Biochemist: The starting design is an antibody Fv against a bacterial HTH hxlR-type domain-containing protein.

The target: MLDLIGGKWAILILCCLQQGPVRTGSLMRQIGGISQKMLTQTLRDLEQNGFVERISYPEVPPRVEYRLTELGQSLSALARTLEQWVVAHYETILAHRDQRQDEARIALSQ

The Fv, numbered sequentially along each chain: VH: EVQLVESGGGLVQPGGSLRLSCAASEFTFSDDSMSWVRQAPGKGLEWVSVIYSDDDTNYADSVKGRFTISRDSSKNTLYLQMNSLRAEDTAVYYCARSVGPEGLVYWGQGTLVTVSS VL: DIQMTQPPSPLFASVGDRVTITCRASQSIGNYLAWYQQKPGKAPKLLIYKASSLQSGVPSRFSGSGSETEFTLTISSLQPDDFATYYCQQSYGETLTFGQGTKVEIK

The two are predicted to dock like this:
């Protein structure tokens, strides 16, 4: 079930595409830490599931963009809601992580 | 007639840098994509990089992070900045201009880059 | 990466022969394939684009066919000027890849 939606990279791609078509290289730059192999595979999966459309312009090498389908737009709206929730709780999440790291460091010093 | 002339090749040590130039004599670069294609001695063709009409760029994996393609439209000149050169970068470097979907229609005569101790 | 495979070189032929050069793609590329001719010491020359379209100024004895993964360049009657190396090149992906080349040599 959740495999149809994809993982963290799929969610990030869907968010990047909300404002319109995006070049493949621009997606790489906007999504820090993604490898080209992972980006290519995730885009292929999203296209196969009907969430994105690949647009190839007639240049050599071709200029390629991706855009959301109607189904992809509805999924992207959910992805944006998740993003907004994370932003709203970001400081609380970081505070918990810092506290647990401190506890682990103290335990090791003994 | 459309002419492309490469220059800037030469002998360089591993780890060194070179900048290749490609001058166009009879048209502007602004409407078409331009590519660098290389050919090692006795070997086949290998595409290196492209700059599109909108100045976006792309690179072959073998050169990504080391080579930078750019252009100066006021001078009708394409550049390839090559850093951290390796022995396997030894090749004749061609600049080529695409024409819509037809492919690499116009080619220069190439400039030789030799990376050797 | 889309790999392009051409048969091992050389291909030996005589003037007047019908010569067929094949090229295989590692995945379907539609008709986004070009053929280039290269002579020693010279830049490549575009012959065929979109698998079967003849480039302006190229003799009609050259023709291209195929789609998806299998492609063929045909020289209907080989001329002395046609002894050269021929490369296929895919233009489906955002990076270009060439076959390793097929050299046509005099028999």
């Amino acid at each position: 079930m959740l495999d149809l939606i994809g993982g963290k990279w799929a969610i990030l791609i869907l968010c990047c595409l909300q404002q319109g078509p995006v070049r493949t290289g621009s997606l790489m730059r906007q999504i820090g830490g993604i490898s080209q192999k992972m980006l290519t595979q995730t885009l292929r999966d999203l296209e196969q599931n009907g969430f994105v459309e690949r647009i190839s312009y007639p240049e050599v090498p071709p200029r390629v963009e991706y855009r959301l389908t109607e189904l992809g737009q509805s999924l992207s709206a959910l992805a944006r809601t998740l993003e907004q929730w994370v932003v709203a709780h970001y400081e609380t999440i970081l505070a918990h992580r810092d506290q647990r790291q401190d506890e682990a460091r103290i335990a090791l010093s003994q | 007639e459309v002419q492309l002339v490469e220059s800037g090749g030469g002998l360089v040590q591993p780890g060194g840098s070179l900048r290749l130039s490609c001058a166009a004599s009879e048209f502007t670069f602004s409407d078409d994509s331009m590519s660098w294609v290389r050919q090692a001695p006795g070997k086949g063709l290998e595409w290196v990089s492209v700059i599109y009409s909108d100045d976006d760029t792309n690179y072959a994996d073998s050169v990504k992070g080391r080579f930078t393609i750019s252009r100066d439209s006021s001078k009708n000149t394409l550049y390839l900045q090559m850093n951290s050169l390796r022995a396997e970068d030894t090749a004749v470097y061609y600049c080529a201009r695409s024409v819509g979907p037809e492919g690499l229609v116009y080619w220069g005569q190439g400039t030789l880059v030799t990376v050797s101790s | 990466d889309i790999q392009m495979t051409q048969p091992p070189s050389p291909l030996f032929a005589s003037v007047g022969d019908r010569v067929t050069i094949t090229c295989r793609a590692s995945q379907s590329i539609g008709n986004y394939l070009a053929w280039y001719q290269q002579k020693p010491g010279k830049a490549p020359k575009l012959l065929i684009y979109k698998a079967s379209s003849l480039q302006s100024g190229v003799p009609s004895r050259f023709s291209g066919s195929g789609s998806e993964t299998e492609f063929t360049l045909t020289i209907s009657s080989l001329q002395p000027d046609d002894f050269a190396t021929y490369y296929c090149q895919q233009s489906y992906g955002e990076t270009l890849t060439f076959g390793q080349g097929t050299k046509v040599e005099i028999k």

How does it sit?

Structural biologist: All the structures, and all verdicts on binding, are computed rather than measured. I call binder residues heavy or light; the rest are the target's. The Fv gathers around the target loop from P58 to R63. Heavy W47, V50 and Y52 and light L96 surround P61, while heavy S33 hydrogen-bonds to the V60 backbone. Heavy D54 and D56 form salt bridges with R23, and light E94 lies against T24 and V64.

Biochemist: Would it bind better or worse after heavy Y to W at position 52, heavy S to N at 53 and light L to I at 96?

Structural biologist: Far worse, by prediction, so the starting design remains the parent. Heavy Y52 lies along P61, P62 and R63, heavy S53 grazes E59, and light L96 meets V60 and P61. The variant cannot be placed reliably, so a spoiled fit around the loop is only a guess.

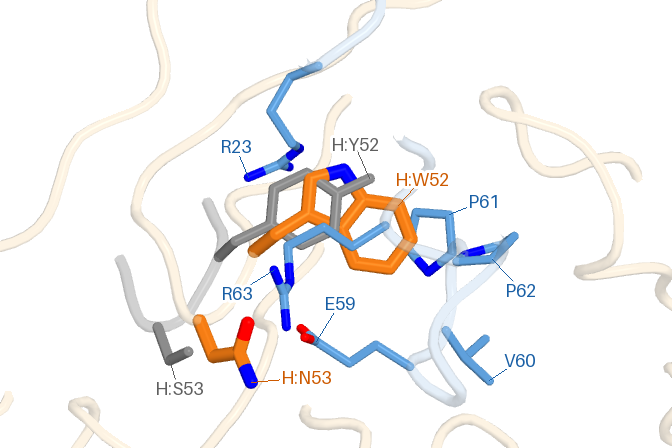
Heavy Y to W at position 52 and S to N at 53, overlaid on the parent's pose near target E59 to R63, with old side chains gray, new ones orange and target residues blue. These views use one predicted model apiece and draw its polar contacts as dashes; the text goes by what most predictions agree on, which may be fewer bonds.

Biochemist: Following heavy P to D at position 101 and light Q to D at 27, how does it compare with the parent?

Structural biologist: It is predicted to bind better, and becomes the parent. Either residue at heavy 101 rests on P58. Light Q27 has no steady partner, but the aspartate reaches R44, whose positive charge plausibly suits it. Heavy D54 also switches from R23 to R63. Neither replacement can be credited alone.

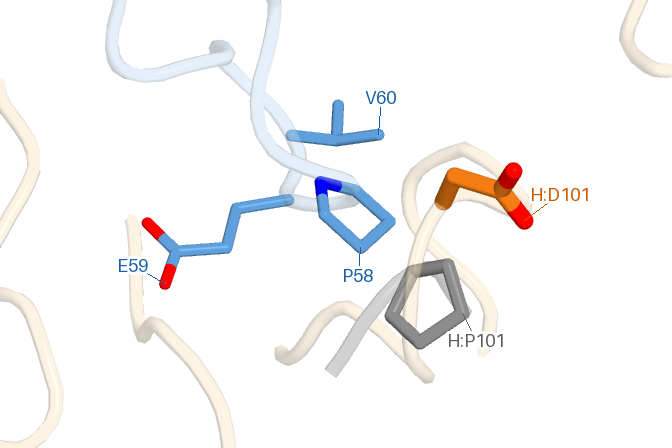
Heavy P to D at position 101, beside target P58, E59 and V60.

Biochemist: Would a variant with heavy Y to F at position 52 and light Y to L at 32 bind less well?

Structural biologist: No, it should bind about as well, and the parent stays. Heavy F52 loses the hydrogen bond to the P61 backbone but still covers P61 and R63, suggesting the ring matters more than the hydroxyl. Light L32 gives up only faint contact with R54 and S56.

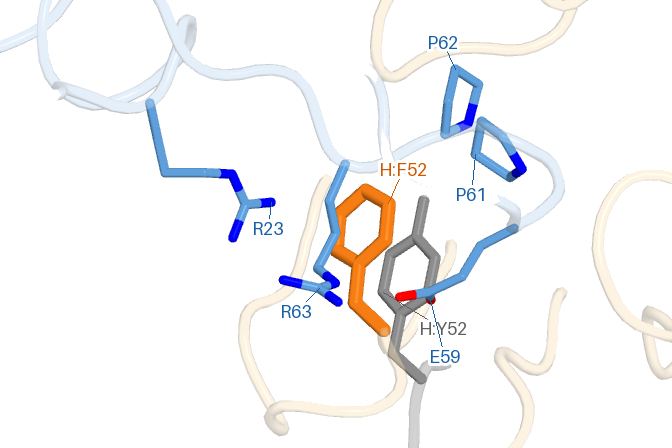
Heavy Y to F at position 52, with target E59, P61, P62 and R63.

Biochemist: Is binding better or worse after heavy D to Y at position 54, heavy S to Y at 98 and light D to Y at 27?

Structural biologist: Far worse, as modelled, so none is kept. Heavy Y54 lies against R23 and R63 without the aspartate's salt bridge, and light Y27 only skims R44 and E47. Heavy Y98 presses on V60 and P61, where serine just brushes V60. The pose shifts, and heavy W47 and V50 lose P61. Added bulk and lost charge could both contribute.

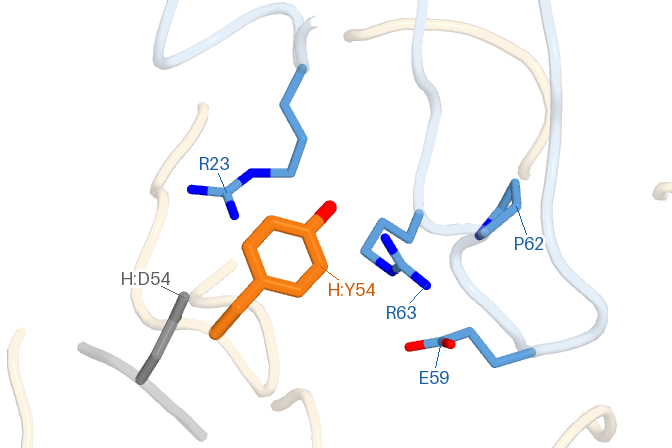
Heavy D to Y at position 54 near target R23 and R63, with the parent overlaid on the new pose.

Biochemist: How does light G to D at position 93 compare with the parent?

Structural biologist: It is expected to bind better, and is carried forward. Both residues only graze R54, P61 and P62, so the contacts don't explain the gain. Longer-range attraction to R54, or a less flexible binder loop, might.

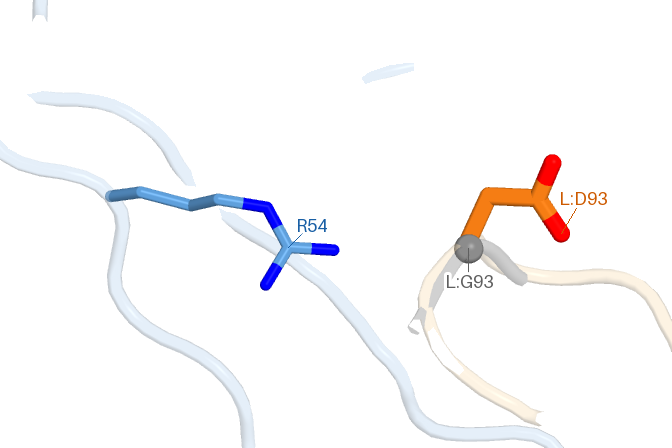
Light G to D at position 93, near target R54.

Biochemist: Would it bind less well with heavy F to V at position 29 and heavy E to K at 102?

Structural biologist: Yes, less well in the prediction, so both are dropped. Heavy 29 has no steady target contact in either form, and heavy 102 stays at the fringe of V60. Heavy S33 trades its V60 backbone bond for one to E59. Shrinking the nearby phenylalanine may unsettle that binder loop, though this round cannot separate that from the charge reversal.

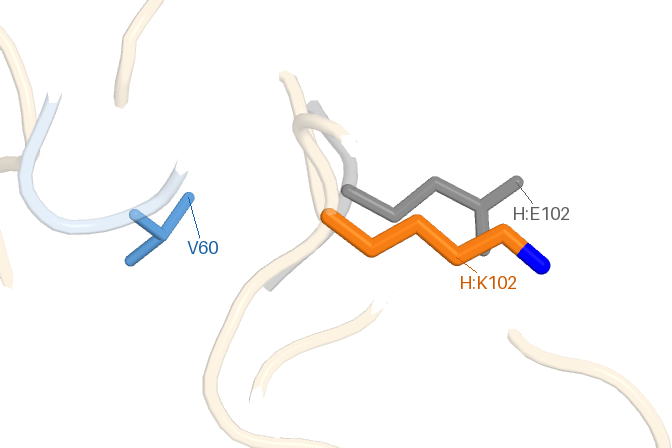
Heavy E to K at position 102, near target V60.

Biochemist: Better or worse after heavy S to I at position 33, again with heavy E to K at 102?

Structural biologist: Neither; predicted binding is similar, and the parent stands. Heavy I33 leans on E59, but its side chain cannot make serine's hydrogen bond to the V60 backbone. Heavy S98 supplies one instead, perhaps compensating. Heavy 102 remains marginal to V60.

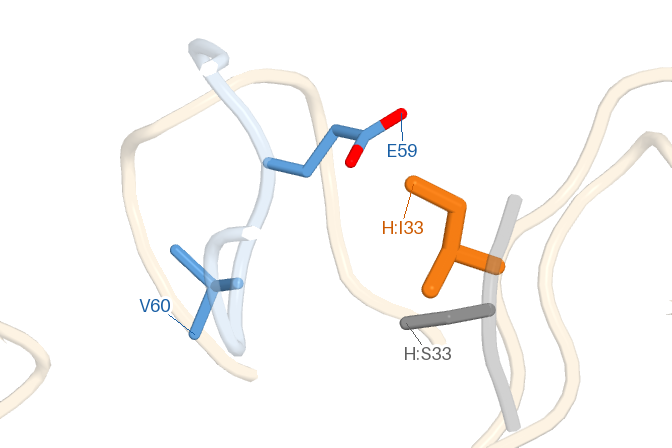
Heavy S to I at position 33, with target E59 and V60.

Biochemist: Following heavy S to I at position 33, heavy D back to P at 101 and light Q to V at 89, how does it compare?

Structural biologist: It is computed to bind better, and all three enter the parent. Heavy I33 again meets E59 as heavy S98 takes over the V60 bond. Heavy 101 keeps P58, light 89 has no steady target contact before or after, and light Y32 gains S56. The proline or valine may help shape the binding loops, but no replacement is isolated.

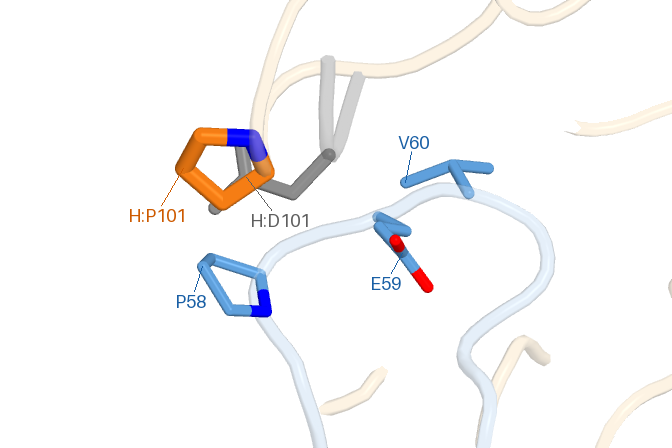
Heavy D to P at position 101, beside target P58, E59 and V60.

Biochemist: Would the variant with heavy V to M at position 50 bind less well than that parent?

Structural biologist: Yes, it is predicted to, and valine stays. Both side chains touch P61, but with methionine heavy D56 loses its salt bridge to R63. A longer, flexible chain probably fits this spot less neatly than compact valine and disturbs its neighbours.

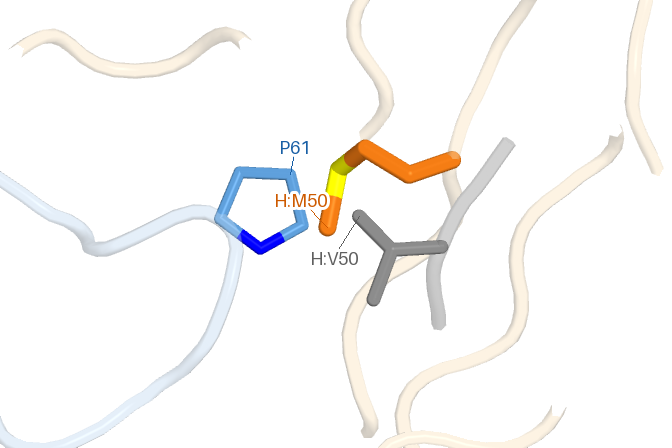
Heavy V to M at position 50, against target P61.

Biochemist: Would it bind better or worse after heavy P to H at position 101 and light Y to N at 92?

Structural biologist: Far worse, the prediction says, so the parent holds. Heavy H101 still meets P58. Light N92 keeps the backbone hydrogen bond to R54 but loses the ring's packing against R44 and R54; light S28 also releases R44, and light Y32 leaves S56. Aromatic rings pair well with arginines, so I suspect the lost tyrosine, without clearing the histidine.

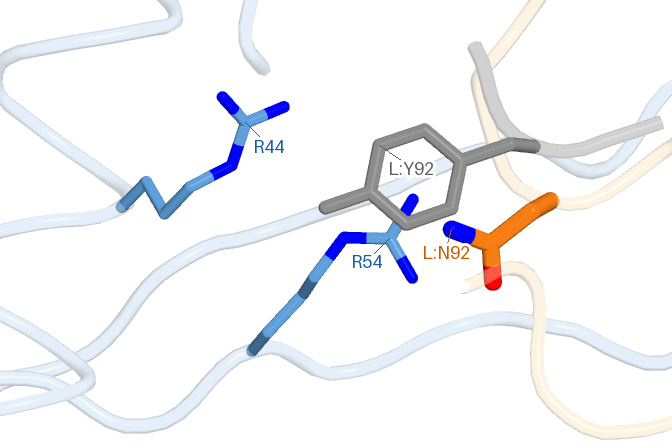
Light Y to N at position 92, with target R44 and R54.

Biochemist: How does it compare following heavy P to S at position 101 and light Y to F at 32?

Structural biologist: It should bind comparably, and neither is adopted. Heavy S101 preserves the contact with P58, and light F32 the one with S56. Neither the proline ring nor this hydroxyl seems essential.

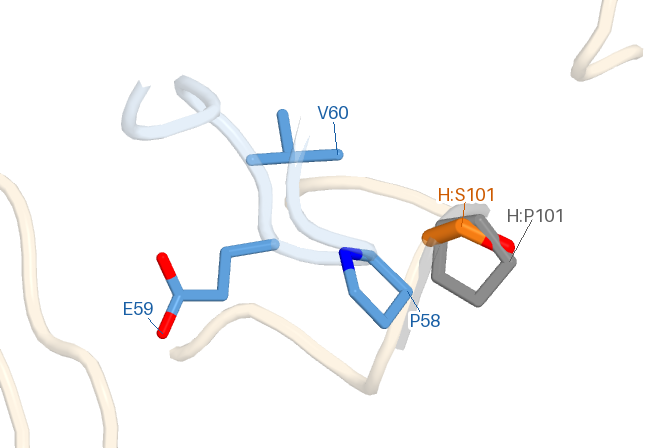
Heavy P to S at position 101, beside target P58, E59 and V60.

Biochemist: Would it bind less well with heavy G to N at position 100, light S to Y at 28 and light E to L at 94?

Structural biologist: Yes, modelled binding is weaker, and the parent is retained. Heavy N100 turns glancing contacts into packing against P58 and E59 and a bond to the V60 backbone. Light Y28 rests on R44 in place of a backbone hydrogen bond. Light L94 meets T24 and Q36, giving up glutamate's R23 salt bridge and its hold on R63 and V64. Those polar losses may outweigh the new packing.

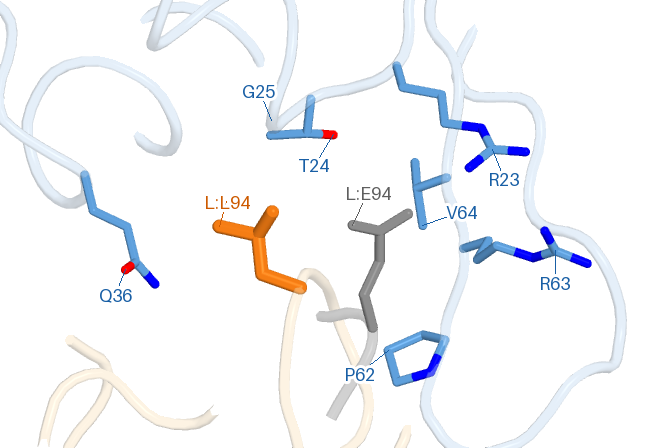
Light E to L at position 94, among target R23, T24, Q36, R63 and V64.

Biochemist: Better or worse after heavy D to N at position 56 and light Y to R at 92?

Structural biologist: Worse, by prediction, so neither is kept. Heavy N56 loses the salt bridges to R23 and R63, and hardly reaches R23 at all. Light R92 retains tyrosine's contacts but puts a positive charge beside R44 and R54. Both plausibly work against this arginine-rich surface.

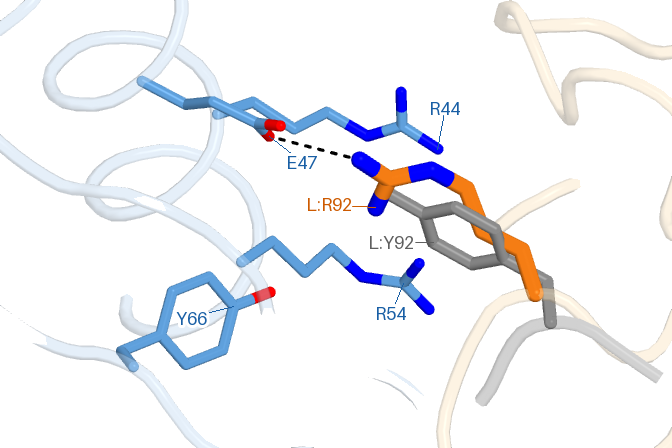
Light Y to R at position 92, near target R44, E47, R54 and Y66.

Biochemist: Following light Y to Q at position 32, light D to E at 93 and light T to M at 95, how does it compare?

Structural biologist: Computed binding is comparable, leaving the parent unchanged. Light Q32 lets go of S56, light E93 keeps a negative charge loosely near R54, and light 95 only brushes P61 either way. These positions look peripheral.

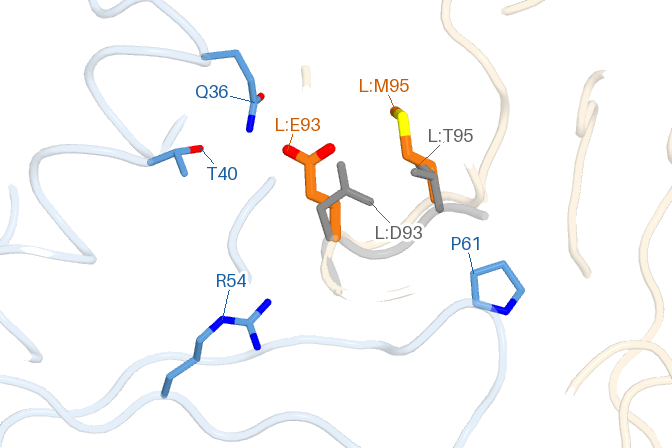
Light D to E at position 93 and T to M at 95, near target T40, R54 and P61.

Biochemist: Would heavy I to V at position 33 make it bind less well?

Structural biologist: No, it is expected to bind about as well, and isoleucine stays. The shorter valine loses E59 and just grazes V60, which suggests that this packing against E59 adds little.

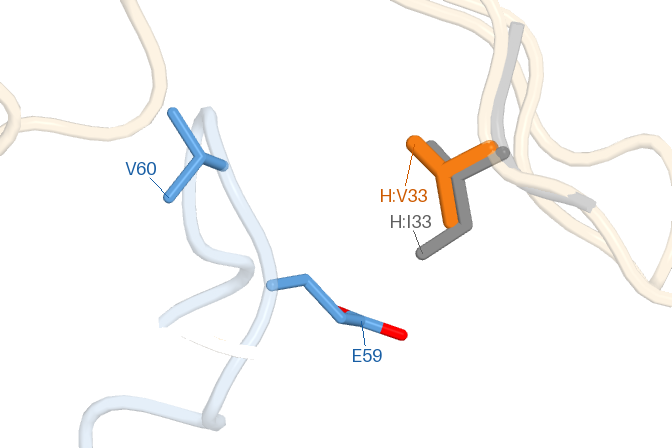
Heavy I to V at position 33, with target E59 and V60.

Biochemist: Which design comes out best overall?

Structural biologist: The parent from round eight, which differs from the start by heavy I33 and light D27, V89 and D93. It is predicted to bind far better than the start, with moderate confidence in the modelled interface.

Its sequence: VH: EVQLVESGGGLVQPGGSLRLSCAASEFTFSDDIMSWVRQAPGKGLEWVSVIYSDDDTNYADSVKGRFTISRDSSKNTLYLQMNSLRAEDTAVYYCARSVGPEGLVYWGQGTLVTVSS VL: DIQMTQPPSPLFASVGDRVTITCRASDSIGNYLAWYQQKPGKAPKLLIYKASSLQSGVPSRFSGSGSETEFTLTISSLQPDDFATYYCVQSYDETLTFGQGTKVEIK

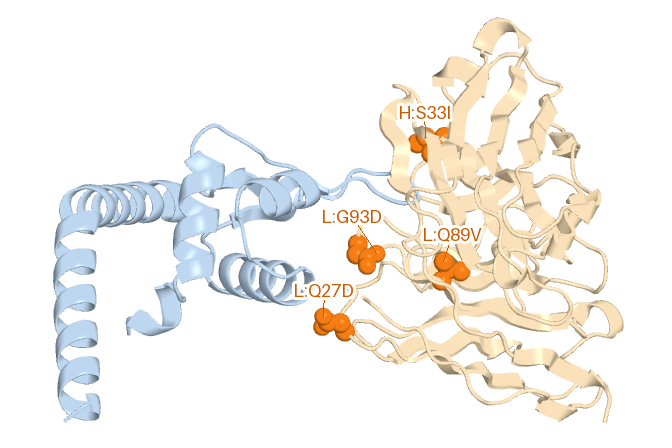
The final complex, with the target pale blue, the binder pale orange and side chains that differ from the start as orange spheres.

Biochemist: So what does this target want from a binder?

Structural biologist: The predictions favor a snug nonpolar cradle for V60 and P61, built from heavy W47, compact heavy V50 and light L96. Beside it they favor a tyrosine or phenylalanine ring at heavy 52, and a small hydrogen-bonding residue, such as heavy S98, at the V60 backbone.

For the surrounding arginines they favor acids: heavy D54, heavy D56 and light E94 toward R23 and R63, light D27 toward R44, and an acid at light 93 near R54. Light 92 seems best kept as tyrosine, lying across R44 and R54. Heavy 33, heavy 101 and light 32 tolerate some variety.

Although most of the evidence comes from combined replacements, the predictions argue against adding bulk to the cradle, removing those acids, or placing positive charge beside the target's arginines.